# Changes to a minibinder against a YCII-related protein

The target was the YCII-related domain-containing protein from Lentilactobacillus farraginis.

Target sequence: MFFFSLTYKKPISEVEKFLDKHNQYLDSFYQSGHFIFSGRKEPRIGGVILCKANSLKEAENIYHNDPFYKNKIADYNVIEFTPTKANALFKKII

Starting binder sequence: GLEEQLKRPIKFIKKIKKKFEAGKLEFEWADTVFNAFIFALDYAFPKVKEKKILKNIKKFKDLKEKLSEENIEELINLEIKISKLLLKYVKKNR

Modelled complex:
Amino acid sequence: MFFFSLTYKKPISEVEKFLDKHNQYLDSFYQSGHFIFSGRKEPRIGGVILCKANSLKEAENIYHNDPFYKNKIADYNVIEFTPTKANALFKKII
Amino acid sequence: GLEEQLKRPIKFIKKIKKKFEAGKLEFEWADTVFNAFIFALDYAFPKVKEKKILKNIKKFKDLKEKLSEENIEELINLEIKISKLLLKYVKKNR
Repeated sequence: MFFFSLTYKKPISEVEKFLDKHNQYLDSFYQSGHFIFSGRKEPRIGGVILCKANSLKEAENIYHNDPFYKNKIADYNVIEFTPTKANALFKKII
Repeated sequence: GLEEQLKRPIKFIKKIKKKFEAGKLEFEWADTVFNAFIFALDYAFPKVKEKKILKNIKKFKDLKEKLSEENIEELINLEIKISKLLLKYVKKNR
């Protein structure tokens, strides 16, 4: 599994210009089954996405579709991990 | 299960088709939708051996590689067709 940590490289005003396109990207990969959840960092310096993929290369190819990445709005930091424990509701997903 | 996981993507791509017919589907958005479908096929159905399904997947990938404004509708319709074939396949093999 892959945890995407997004860090904004542009002011919030620039981020908001791409937010609809970013949400379209999220929707596409929720429907594909790759994205489990996502959210905004507190404070609002970026976001997080939990992604299922078969390899780091596949995970990278997925986030290369993000308009935030394509337009240098955000950098991606990727952490690969294997879930070893989960709440009962999440065990069926992960 | 997999049957329900295929019904949601069919609803999604039908919504995309409606946006296309209304002139509201931007090229970059279509590109992302089709990329996400290719990733979904490789992630969820890596071992599908049904010849009709494989032929249509190959056609989809070939058209997507030369994505243009002129072939967006064909790709949308082909995604619907493949998704329906996969749903039928899953029902047969449970």

Every structure and outcome here came from computer prediction, not from measurement in an assay.

## T to K at position 32, F to K at position 39

In the binder's second helix, T32 rested against target Y25, and F39 against target F29, N61 and I62. With lysine at both sites, the candidate ranked far lower than the starting design, which remained the parent sequence. No reliable complex was predicted. Charges probably suited these largely nonpolar patches poorly, though neither change was tested alone.

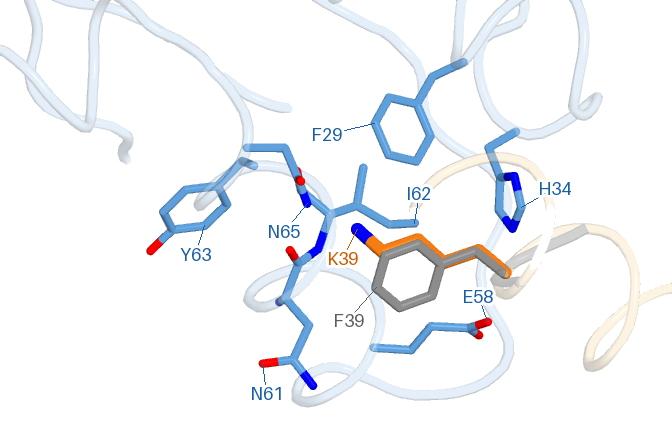
F to K at position 39, overlaid on the parent's pose, with the old side chain gray, the new one orange and target residues including F29, N61 and I62 blue. Throughout, dashed lines are the polar contacts of just the one model drawn; the text goes by what most predictions agree on, which may be fewer bonds.

## W to Q at position 29, F to W at 39, Y to H at 43

Binder W29 touched target Q24, F39 covered the target's F29 patch, and Y43 lay against target loop residues H34, K52, A53 and N54. Replacing all three ranked far lower. The binder could not be placed with confidence, so lost ring surface and crowding at position 39 both remained possible causes.

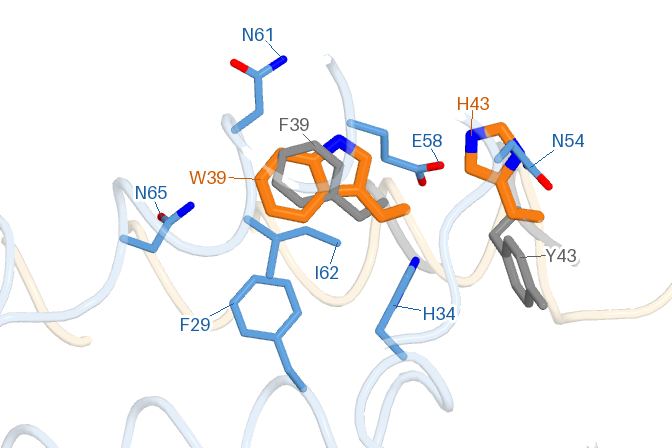
F to W at position 39 and Y to H at 43, near target F29, H34 and N54.

## F to Y at position 12

F12, in the binder's first helix, contacted target D27, S28 and Q31. Tyrosine ranked about level with the parent sequence and was not kept. It preserved those contacts and hydrogen-bonded to target S28, a gain perhaps offset by the cost of removing water from the hydroxyl.

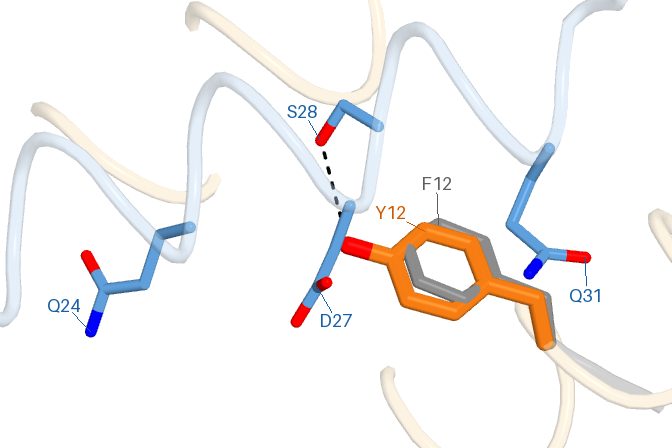
F to Y at position 12, beside target D27, S28 and Q31.

## R to E at position 8, T to K at 32, F to Y at 39

Binder R8, in the first helix, grazed target Q31, while T32 met target Y25 and F39 met target F29, N61 and I62. This candidate ranked far lower. It yielded no dependable pose from which to assign the loss to any one change.

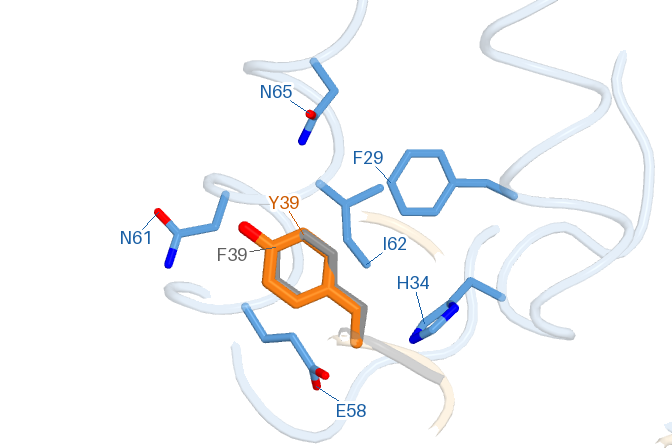
F to Y at position 39, overlaid on the parent's pose near target F29, N61 and I62.

## F to Y at position 39

Here only binder F39 changed, adding a hydroxyl to the ring facing target F29, N61 and I62. The candidate ranked higher and became the parent sequence. Y39 kept the same partners, and binder N35 gained packing against target N65, suggesting a subtly different fit. The previous candidate's fall therefore probably involved E8, K32 or both.

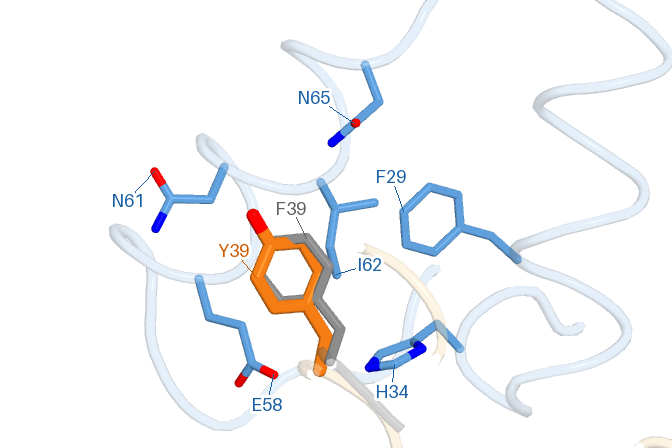
F to Y at position 39, with target F29, N61, I62 and N65.

## R to T at position 8, N to R at 35, Y to F at 43

Binder R8 brushed target Q31, N35 packed against and hydrogen-bonded to target N65, and Y43 contacted target K52, A53 and N54. Together the changes ranked far lower, leaving the binding mode uncertain. A long arginine may have disrupted the short asparagine pairing, but its effect was not isolated.

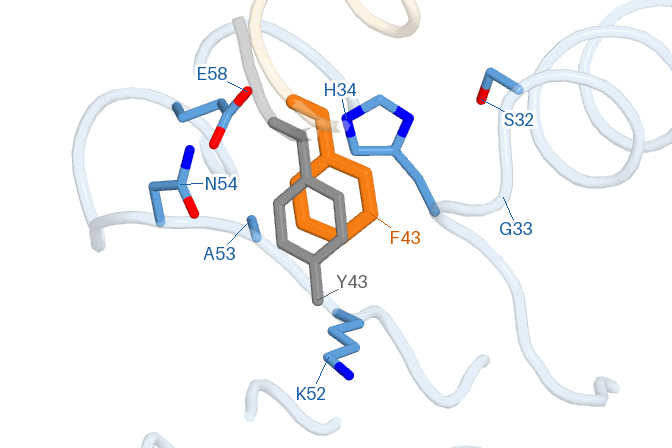
Y to F at position 43, beside target K52, A53 and N54.

## V to P at position 33

Binder V33 made only glancing contact with target S28. Proline ranked far lower and gave no credible complex. Lacking a backbone amide hydrogen, it likely distorted the second helix, which carried most of the interface.

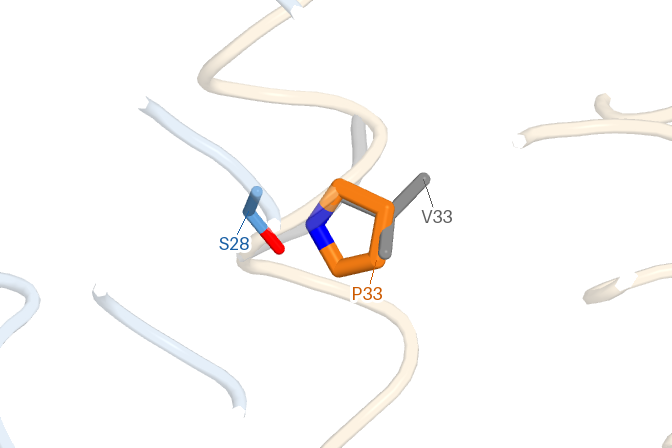
V to P at position 33, near target S28.

## E to R at position 26

E26, in a binder loop, only just reached target K21. Reversing its charge left the rank essentially unchanged, and the parent sequence stayed. R26 packed against target K21 and hydrogen-bonded to target Q24, contacts that may have balanced the repulsion between neighboring positive charges.

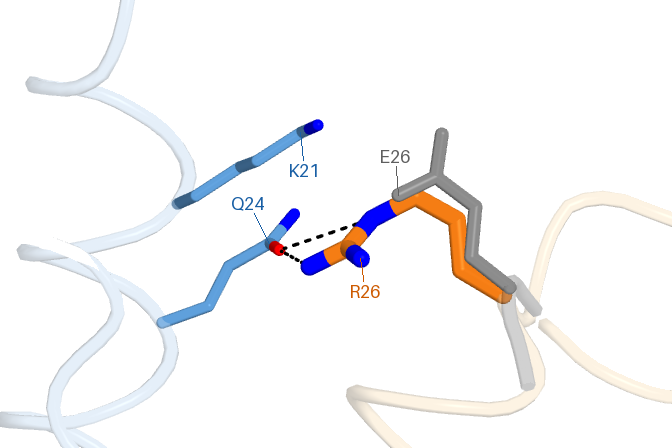
E to R at position 26, with target K21 and Q24.

## Y to G at position 39

Binder Y39 lay against target F29, N61 and I62. Removing its side chain produced a similar rank, and the change was not retained. The ring's packing vanished, but the G39 backbone hydrogen-bonded to target H34. That bond may have compensated; a ring was apparently not essential here.

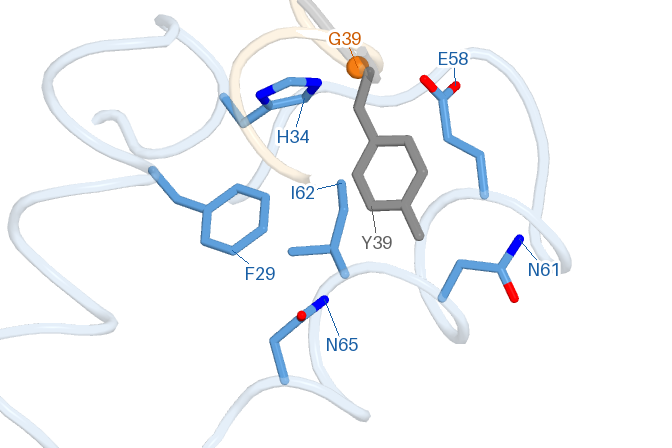
Y to G at position 39, near target F29, H34, N61 and I62.

## W to T at position 29

Binder W29 leaned on target Q24. With threonine there, the candidate ranked lower, and its placement on the target was unreliable. A small polar side chain may have offered too little nonpolar surface to support this end of the helix.

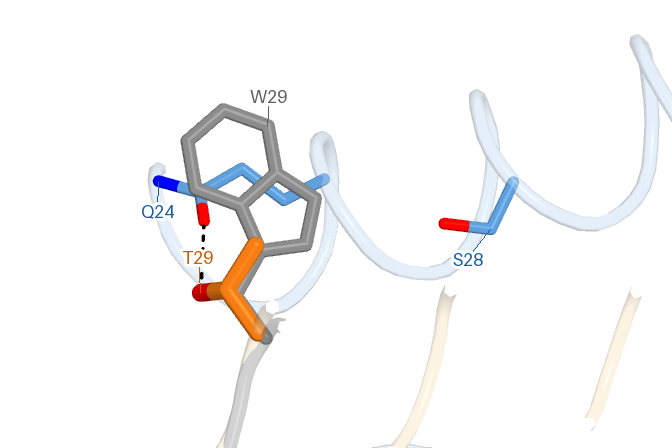
W to T at position 29, beside target Q24 and S28.

## W to T at position 29, T to Q at 32, Y to E at 43

Binder W29 contacted target Q24, T32 met target Y25, and Y43 covered target K52, A53 and N54. The combination ranked far lower, again without a trustworthy pose. The fall exceeded that from T29 alone, suggesting an added cost from polar Q32, charged E43 or both.

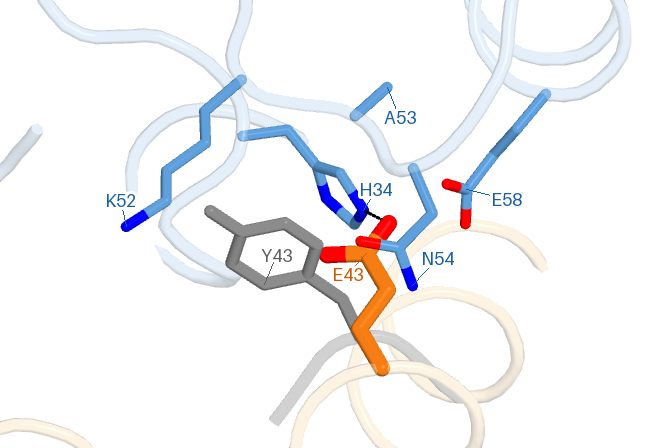
Y to E at position 43, near target K52, A53, N54 and E58.

## W to V at position 29, T to I at 32, A to R at 44

Binder W29 and T32 touched target Q24 and Y25 respectively, while A44, farther along the second helix, had no consistent partner. This candidate ranked higher, and all three changes entered the parent sequence.

V29 still met target Q24, I32 reached target P67 as well as Y25, and R44 hydrogen-bonded to the backbone of target Q31 and S32. Binder E26 and E28 formed salt bridges with target K21, with E28 leaving target K70. Binder Y43 traded target A53 for H34, and N35 lost its packing against target N65. Isoleucine plausibly suited the nonpolar rings, and arginine had the reach that alanine lacked, but this comparison could not divide the credit.

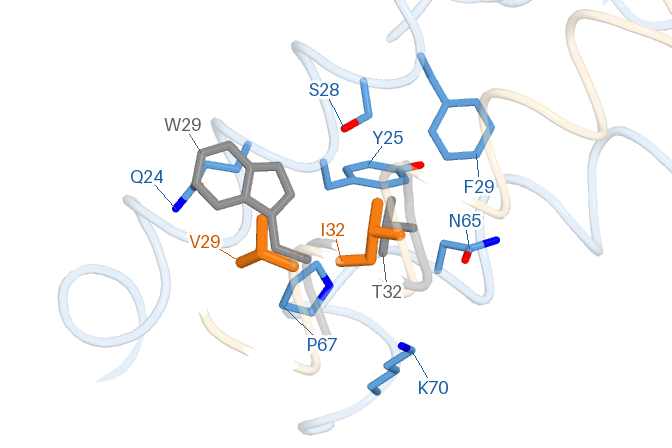
T to I at position 32 and W to V at 29, with target Q24, Y25 and P67.

## I to Y at position 32

Binder I32 sat against target Y25 and P67. Tyrosine ranked far lower than the new parent sequence. No convincing arrangement emerged, possibly because the rigid ring was too large for the site.

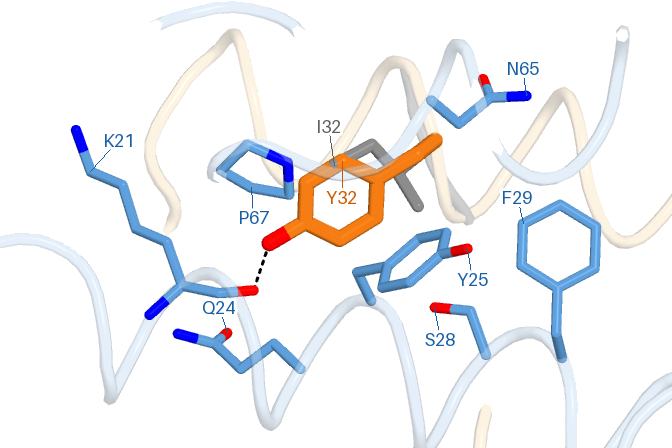
I to Y at position 32, near target Y25 and P67.

## K to P at position 19, E to V at 26, R to K at 44

Binder K19 hydrogen-bonded to target Q24, E26 paired with target K21, and R44 bonded to the backbone of target Q31 and S32. Changing them together ranked far lower and left the pose unresolved. Proline within the first helix was a plausible cause, although losing the acidic group or the arginine could also have mattered.

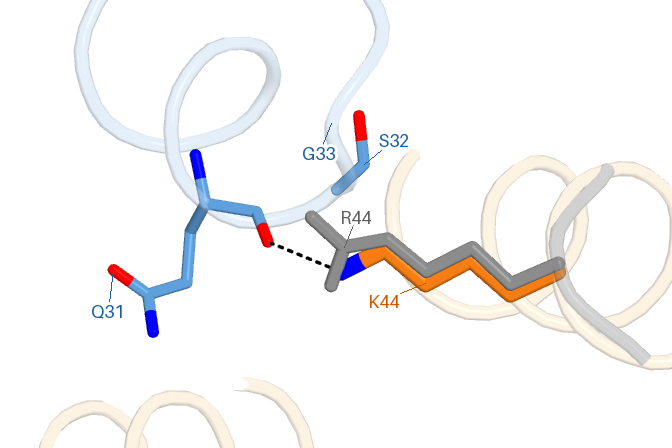
R to K at position 44, beside target Q31, S32 and G33.

## A to G at position 40

The methyl group of binder A40, in the second helix, rested on target S32. Glycine ranked higher and was carried forward. It only skimmed target S32 and H34, so added packing did not explain the gain. Glycine usually destabilizes helices, but here it may have relieved a tight approach.

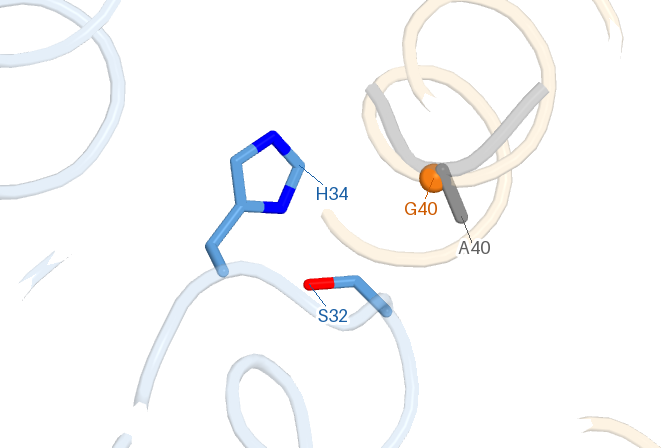
A to G at position 40, with target S32 and H34.

## F to R at position 12

Binder F12 still contacted target D27, S28 and Q31. Arginine ranked roughly even with the parent sequence and was not adopted. R12 kept that packing and hydrogen-bonded to target Q24 and S28. Binder D31 gained a salt bridge with target K70 and Y43 reached target G33, while binder K19 and Y39 lost target Q24 and I62 respectively. Gains and losses may have cancelled.

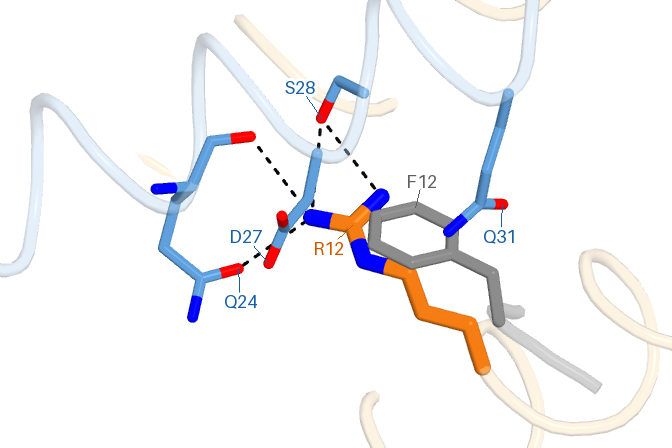
F to R at position 12, near target Q24, D27, S28 and Q31.

## I to T at position 32

Binder I32 spanned target Y25 and P67. Restoring the original threonine ranked lower. T32 kept target Y25 but lost P67, and a renewed salt bridge between binder E28 and target K70 did not make up the difference. This single reversal supported a contribution from isoleucine itself, probably through nonpolar packing.

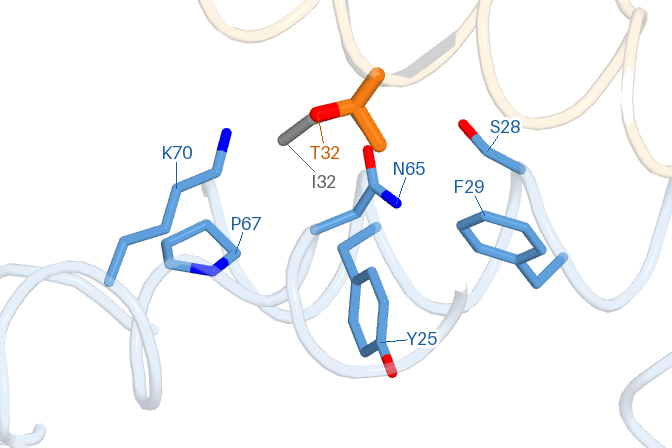
I to T at position 32, with target Y25, P67 and K70.

## P to M at position 9, Y to F at position 39

Binder P9, in the first helix, packed against target Q31, and Y39 against target F29, N61 and I62. The pair of changes ranked higher, and both were kept. M9 scarcely reached target Q31, while F39 added target E58 to the ring's partners. Binder Y43 gained target G33, and K19 lost its hydrogen bond to target Q24. Because tyrosine had earlier outranked phenylalanine, removing a helical proline was a plausible explanation, but neither change was isolated in this background.

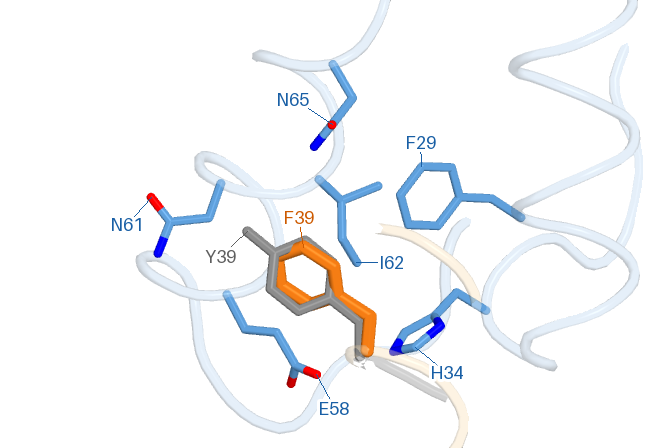
Y to F at position 39, beside target F29, E58, N61 and I62.

## The final design and what the predictions favored

That last candidate was the best overall. It ranked far higher than the start, had a confidently predicted interface, and differed by M9, V29, I32, G40 and R44.

Final binder sequence: GLEEQLKRMIKFIKKIKKKFEAGKLEFEVADIVFNAFIFGLDYRFPKVKEKKILKNIKKFKDLKEKLSEENIEELINLEIKISKLLLKYVKKNR

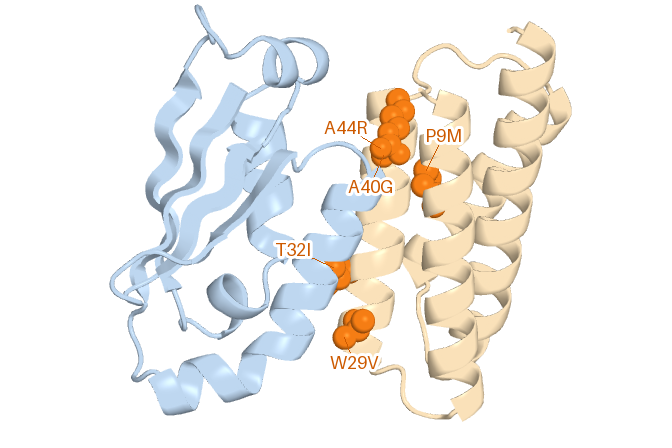
The whole final complex, with the target pale blue, the binder pale orange and side chains that differ from the start as orange spheres.

The predictions favored an interface carried mainly by the binder's second helix. The clearest preferences were a medium-sized nonpolar side chain at position 32, where isoleucine met target Y25 and P67, and glycine over alanine at position 40, facing target S32. Position 39 accepted phenylalanine or tyrosine against target F29, N61 and I62, although glycine was tolerated. In the first helix, position 12 accommodated phenylalanine, tyrosine or arginine.

Other features of the favored design were not tested singly. Binder V29 and A36 supplied compact nonpolar contacts, N35 hydrogen-bonded to target N65, and aromatic Y43 covered the target loops around H34 and K52. Binder R44 reached the target backbone at Q31 and S32, while acidic E26 and E28 paired with target K21.

The predictions disfavored proline introduced into the binder's helices, tyrosine or threonine in place of I32, and threonine in place of W29. Combinations that placed new charges at positions 32, 35, 39 or 43 also ranked far lower, though the responsible changes remained uncertain. Extra hydrogen bonds from positions 12 and 26 were not enough to raise the rank.